# Reading a nanobody's interface with a bacterial HEPN domain protein

The starting design is a 120-residue nanobody that sits against helices and an adjoining loop of its target, a bacterial HEPN domain-containing protein. Every structure and binding outcome here comes from computation rather than measurement.

Target sequence: MNRRDLKNLALTRLKEVEVLLNNRQYSGAYYLSGYVIECTLKACIAKQTHKFDFPDKKNVIDSYTHDLEKLVKVAKLDTQLKSALNDPNFSSRWLEVKDWSEESRYQKHNRQKALDIYSAITDPNHGVLQWVQQHW

Starting nanobody: EVQLVESGGGLVQPGGSLTLSCAASGFTVSSSLMAWYRQAPGKKRELVAGVTSFGITFYMDSVKGRFTISRDNAKNSVYLQMNSLRAEDTAVYYCAAGEWSTGRITIDYWGQGTLVTVSS

Structure prediction before any mutation:
């Protein structure tokens, strides 16, 4: 899966989250919300790998995680993240998103929790998605 | 025919409050992105606040904590409660309707605008 496919997948997952929210399927909406940011971060990692490059084997293996903070490190965005966290508006949204894990597929989440993560991702001024999209 | 009719603008002192109203016809506000924009003389029109069909609200930084957008589905109307008004809030305020998808806003309809003047 290449960089363009990952960008398209991130946007597809976001549309699916919106459908789930409109139909009151909040646990599913929360679960898929984390994959929006995961796919966006994987697109950033793919940007660093050119078609003819031989990627570091450790970085390839590490990119198969669902841990969003680890993906930021693999994308080499951790310094940029530290800088962005100086803004309390962005920092509060990152805190909401970073606690997501793939184990949420086994958990129930109420309406407020689903809306909170969705808002943290999509806020037009301070959302996590637009911040990651600056690098993809 | 879609119409958005704003009301509630006027002259107010700094620190005062106003409530703007937007009555919608030709569509259902609960199924749309509803937003307030404003335009000061010589400035670009800017997003002030919005509410999505699933109830997410968002605000520009300078109004957060002072302004509250709300929706009344029974009256097919949207409101902007403006508290702690400042001279910089002086502008023509526009009700807008459109779509929110994938973090992007597309405005399909605009109201005529209502003037808010905050005089020092």
């Amino acid at each position: 899966m290449n960089r363009r496919d990952l960008k398209n997948l991130a946007l597809t997952r976001l549309k699916e989250v919106e459908v789930l929210l409109n139909n009151r399927q909040y646990s599913g909406a929360y679960y898929l919300s984390g994959y929006v940011i995961e796919c966006t971060l994987k697109a950033c990692i793919a940007k660093q790998t050119h078609k003819f490059d031989f990627p570091d084997k450790k970085n390839v293996i590490d990119s198969y995680t669902h841990d969003l903070e680890k993906l930021v490190k693999v994308a080499k965005l951790d310094t940029q993240l530290k800088s962005a966290l100086n803004d309390p508006n962005f920092s509060s949204r990152w805190l909401e998103v970073k606690d997501w894990s793939e184990e949420s597929r086994y958990q129930k989440h109420n309406r407020q929790k689903a809306l909170d993560i969705y808002s943290a991702i999509t806020d037009p001024n301070h959302g996590v998605l637009q911040w990651v999209q600056q690098h993809w | 025919e879609v119409q958005l009719v704003e009301s509630g603008g006027g002259l107010v002192q700094p620190g005062g409050s106003l409530t703007l109203s937007c009555a919608a016809s030709g569509f259902t506000v609960s199924s749309s992105l509803m937003a307030w924009y404003r335009q000061a003389p010589g400035k670009k029109r800017e997003l002030v606040a919005g509410v999505t069909s699933f109830g997410i609200t968002f605000y520009m930084d300078s109004v957060k904590g002072r302004f509250t957008i709300s929706r009344d589905n029974a009256k097919n109307s949207v409101y902007l409660q403006m508290n702690s008004l400042r001279a910089e809030d002086t502008a023509v305020y526009y009700c807008a309707a459109g779509e929110w998808s994938t973090g992007r806003i597309t405005i399909d309809y605009w109201g005529q605008g209502t003037l808010v003047t905050v005089s020092s």

Numbering runs sequentially along each chain, not by an antibody scheme. In the binder's CDR2 loop, Ser53 hydrogen-bonds to target Asn22, while Phe54, Ile56 and Phe58 cover a surface that includes target Leu21, Tyr118 and Pro124. In CDR3, Trp100 and Thr102 hydrogen-bond to target Tyr118 and Glu18, respectively. In the framework, Asp61 hydrogen-bonds to target His126, and Lys64 lies near the similarly charged target Arg93.

## CDR3 beside target Lys15 and Glu18

Binder Thr102 rests against target Leu14 and Lys15, and its backbone hydrogen-bonds to Glu18. Is Thr102Ile harmful or helpful to the complex?

Result: Neither; it is predicted to be roughly neutral, and the starting design stays. Isoleucine keeps the same contacts, suggesting that the threonine hydroxyl contributes little.

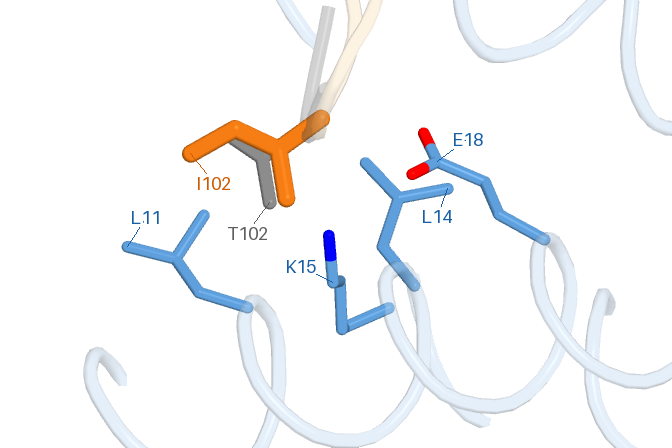
Thr102Ile, with the old side chain gray, the new one orange, and target Leu11, Leu14, Lys15 and Glu18 blue. Only one of the repeated predictions is pictured each time, with dashes for its possible hydrogen bonds; the text goes by what most predictions agree on, which may be fewer bonds.

Binder Gly103 only grazes target Leu14, Glu18 and Thr122. Does the Gly103Phe design gain or lose affinity?

Result: It loses a great deal of predicted affinity, so glycine stays. The design cannot be placed reliably on the target. A bulky ring may not fit here, or the loop may need glycine's backbone flexibility.

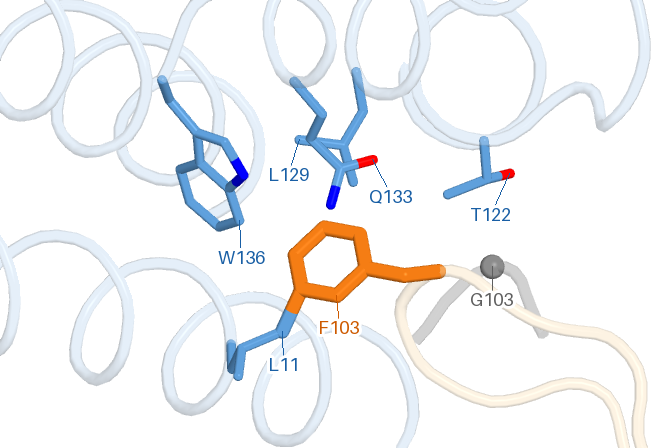
Gly103Phe with target Leu11, Thr122, Leu129, Gln133 and Trp136.

Binder Ser101 lightly brushes target Lys15 and Glu18. How does Ser101His look for binding?

Result: Poor; predicted binding deteriorates, and the change is dropped. No dependable bound arrangement emerges. Histidine may add bulk without offering either charged neighbour a good partner.

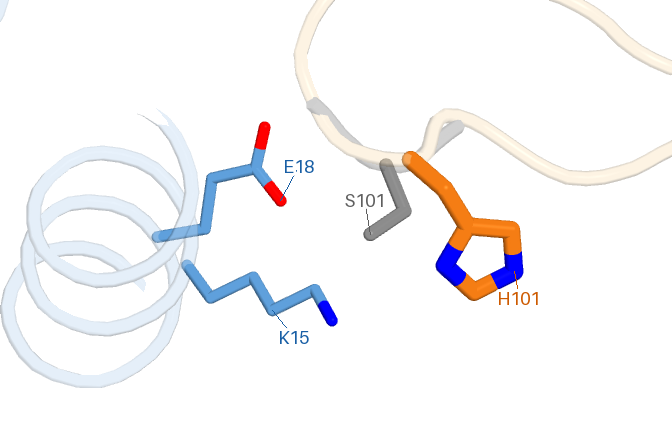
Ser101His with target Lys15 and Glu18.

## CDR2 from target Asn22 to Pro124

Binder Ser53 hydrogen-bonds to target Asn22. Could you say whether Ser53Arg is a favourable change?

Result: It is predicted to be unfavourable, and serine remains. The binder's placement becomes uncertain. A long, charged side chain probably cannot reproduce serine's short-reach hydrogen bond.

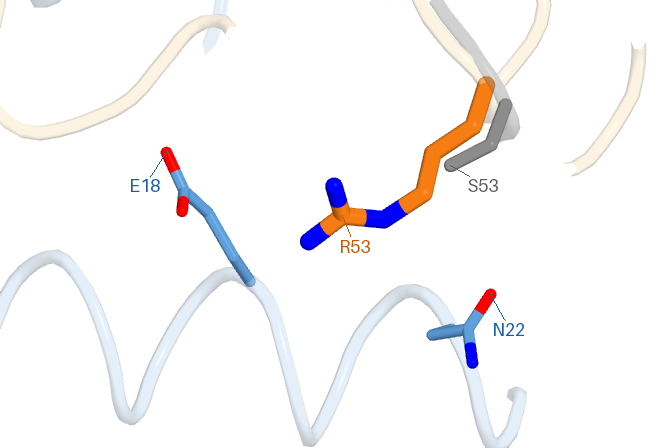
Ser53Arg with target Glu18 and Asn22.

Binder Phe58 leans on target Pro124. If we introduce Phe58Tyr, should we expect the binder to improve?

Result: No, expect no meaningful difference, so phenylalanine stays. Tyrosine hydrogen-bonds to target Thr122 and touches Asp123 and Pro124, while binder Ser101 gains a hydrogen bond to target Glu18. These bonds may merely repay the cost of taking polar groups out of water.

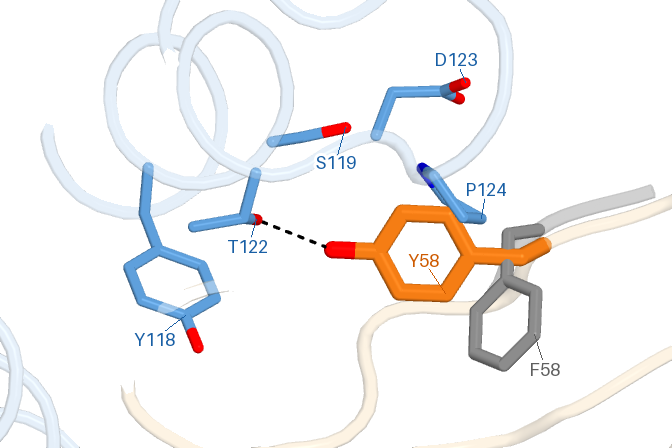
Phe58Tyr with target Tyr118, Ser119, Thr122, Asp123 and Pro124.

Binder Ile56 nestles against target Leu115, Tyr118 and Ser119. Is Ile56Val harmful or helpful to the complex?

Result: Helpful in the prediction, making this the best design so far. Valine still touches target Leu115 and Tyr118 but leaves Ser119, and binder Phe54 loses its backbone hydrogen bond to target Arg111. These losses do not explain the gain, though the smaller side chain may fit more comfortably.

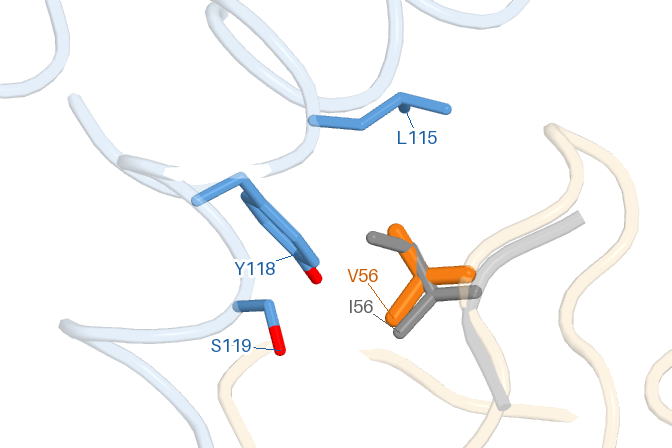
Ile56Val with target Leu115, Tyr118 and Ser119.

## The aromatic rings around target Tyr118

With Val56 in place, binder Trp100 hydrogen-bonds to target Tyr118 and lies against Pro124. Does the Trp100His design gain or lose affinity?

Result: Predicted affinity falls sharply, so tryptophan is retained. No convincing complex is found. Histidine can also donate a hydrogen bond, but its smaller ring probably cannot span both partners.

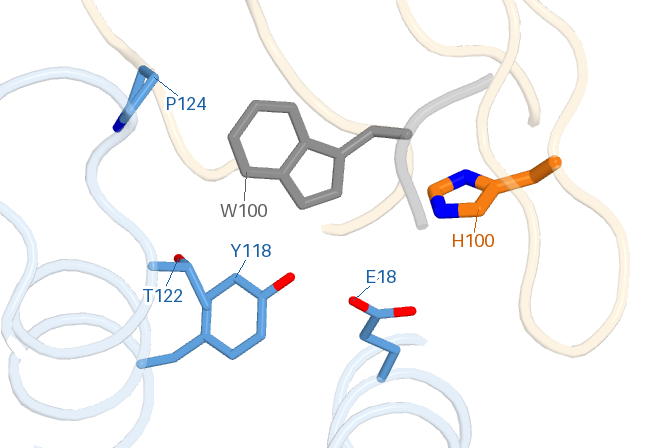
Trp100His, laid onto the earlier design's pose, with target Glu18, Tyr118, Thr122 and Pro124.

Binder Phe54 now sits among target Glu18, Leu21, Asn22 and Tyr118. How does Phe54His look for binding?

Result: Very poor; predicted binding deteriorates greatly, and phenylalanine stays. The new contacts cannot be assigned with confidence. Target Leu21 and Tyr118 likely suit a nonpolar ring better than a smaller, polar one.

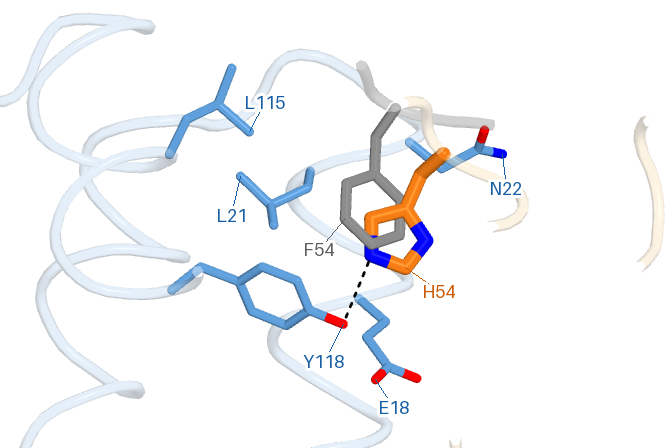
Phe54His with target Glu18, Leu21, Asn22, Leu115 and Tyr118.

## The CDR3 flank and the patch at target Ser119

Binder Ile105, in CDR3, has no consistent contact with the target. Would you call Ile105Met a favourable change?

Result: Yes, it is predicted to be favourable, and Met105 joins Val56 in the best design so far. Methionine makes no lasting contact either, but binder Val56 now reaches target Ser119, and the backbone of binder Gly103 hydrogen-bonds to target Glu18. The benefit may be indirect, through the way CDR3 settles.

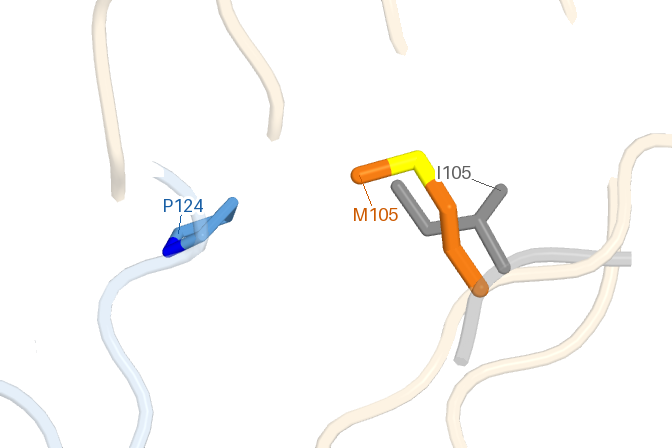
Ile105Met with target Pro124.

Binder Val56 now touches target Leu115, Tyr118 and Ser119. If we introduce Val56Ile, restoring the starting residue alongside Met105, should we expect improvement?

Result: No, expect a decline, so valine is kept. Isoleucine touches the same residues, while binder Asp61 loses its packing against target His126. The extra carbon may nudge the binder out of position, which fits the earlier comparison of these side chains.

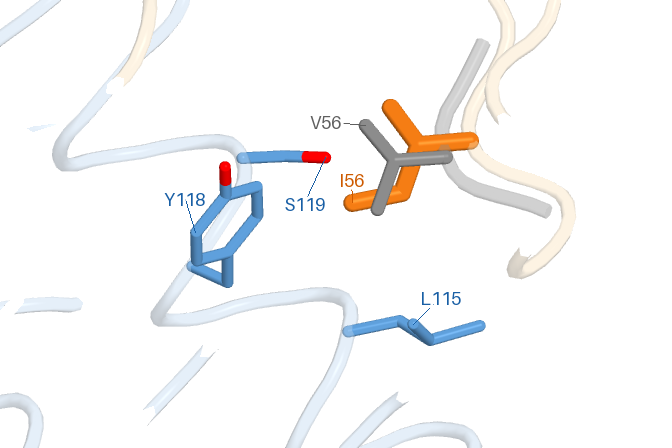
Val56Ile with target Leu115, Tyr118 and Ser119.

## CDR3 along target Leu11 to Glu18

In the best design so far, binder Thr102 touches target Lys15 and keeps its backbone hydrogen bond to Glu18. Is Thr102Val harmful or helpful?

Result: Neither; computed binding is about the same, and threonine stays. Valine preserves those contacts and adds target Leu11 and Leu14. As with isoleucine, the backbone bond survives, and it may matter more than which branched side chain is present.

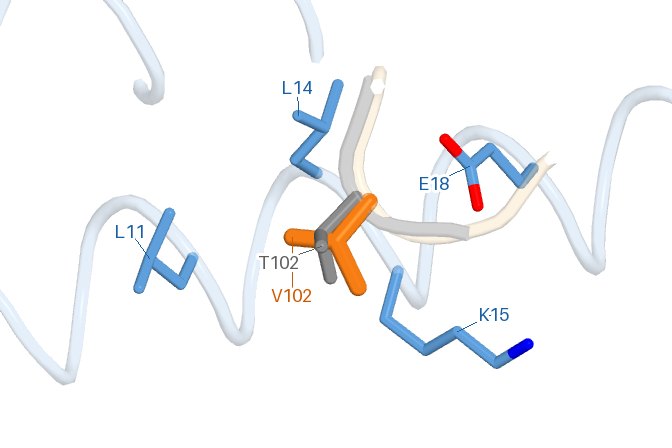
Thr102Val with target Leu11, Leu14, Lys15 and Glu18.

Binder Ser101 still makes only glancing contact with target Lys15 and Glu18. Does the Ser101Asp design gain or lose affinity?

Result: It gains predicted affinity, and Asp101 is carried forward with Val56 and Met105. Aspartate forms a salt bridge with target Lys15, and binder Thr102 now meets target Leu11 and Leu14. These gains apparently outweigh repulsion from nearby target Glu18. Histidine, tried earlier, has no negative charge to offer the lysine.

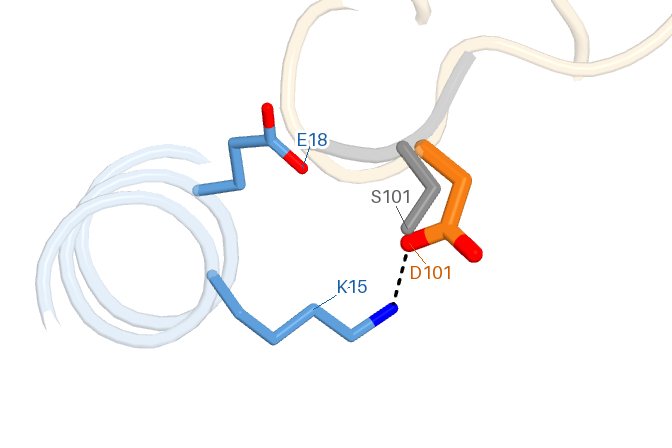
Ser101Asp with target Lys15 and Glu18.

## The polar residues of CDR2

Binder Ser53 retains its hydrogen bond to target Asn22. How does Ser53Asp look for binding?

Result: Very poor; modelled binding drops steeply, and the change is set aside. Aspartate loses the hydrogen bond and only skims target Asn22. With no salt bridge here, its charge is probably costly to accommodate.

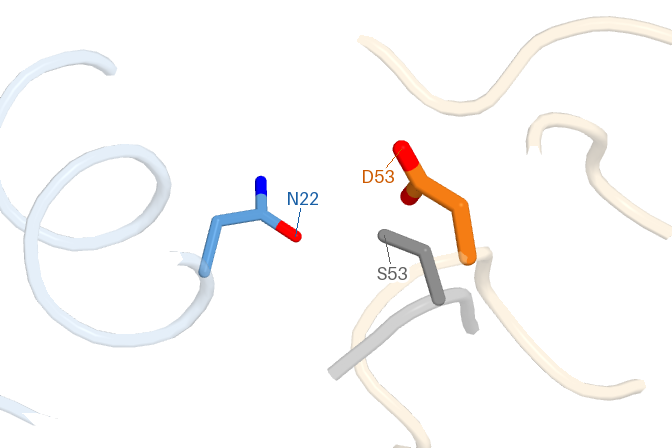
Ser53Asp with target Asn22.

Ser53Lys puts a positive charge in place of the same binder serine, the partner of target Asn22. Could you say whether this change is favourable?

Result: It is predicted to be strongly unfavourable, so serine stays. The design has no well-defined position on the target. Arginine, aspartate and lysine all fare worse than serine, suggesting a need for a small, uncharged hydrogen-bonding residue.

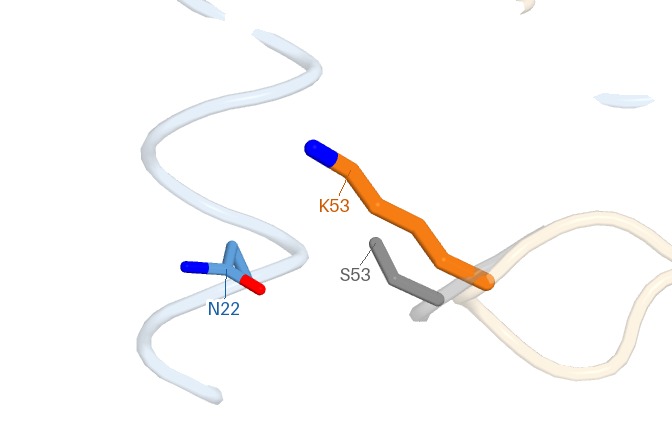
Ser53Lys with target Asn22.

Binder Thr57 makes only marginal contact with target Ser119. If we introduce Thr57Tyr, should we expect the binder to improve?

Result: No, expect weaker binding, and threonine remains. Tyrosine's contact with target Ser119 is just as faint, so the contacts do not explain the decline. Threonine may help support the local shape of CDR2.

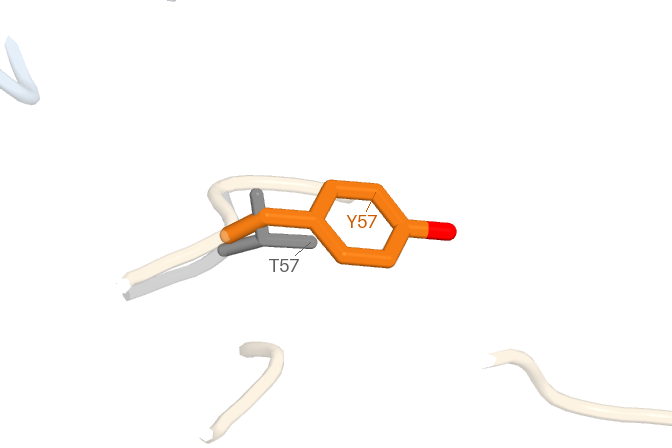
Thr57Tyr, with no target residue close enough to be drawn.

## The whole interface

The best design overall carries Ile56Val/Ser101Asp/Ile105Met. It is predicted to bind far better than the starting design, although confidence in its modelled interface is moderate.

Final nanobody: EVQLVESGGGLVQPGGSLTLSCAASGFTVSSSLMAWYRQAPGKKRELVAGVTSFGVTFYMDSVKGRFTISRDNAKNSVYLQMNSLRAEDTAVYYCAAGEWDTGRMTIDYWGQGTLVTVSS

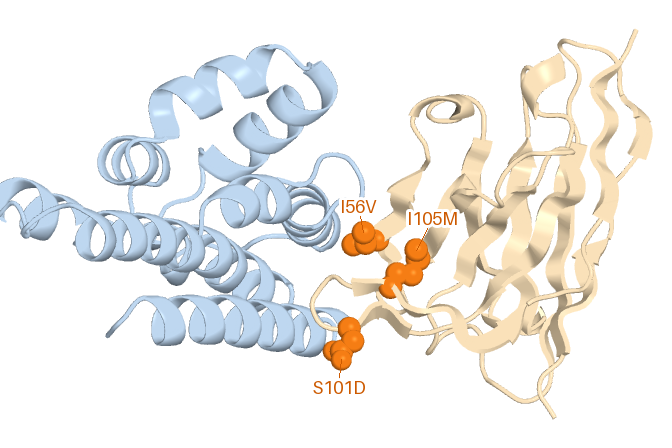
The final complex, with the target pale blue, the binder pale orange, and the side chains that differ from the start as orange spheres.

The predictions favour a binder that surrounds target Tyr118 with two large aromatic residues, Phe54 and Trp100, and a compact valine at position 56. Beside them, binder Ser53 supplies a small, neutral partner for target Asn22. Either phenylalanine or tyrosine at binder position 58 can cover target Pro124.

In CDR3, they favour aspartate at 101 facing target Lys15, glycine at 103, and backbone hydrogen bonds from 102 and 103 to target Glu18. Binder position 102 accepts threonine, valine or isoleucine, while 105 prefers methionine to isoleucine despite lacking a stable contact.

The changes predicted to weaken the binder are charged residues at 53, histidine at 54, 100 or 101, isoleucine at 56, and bulky rings at 57 or 103. Extra contacts alone do not ensure a gain: in these models, the target favours side chains whose size and charge match their immediate surroundings.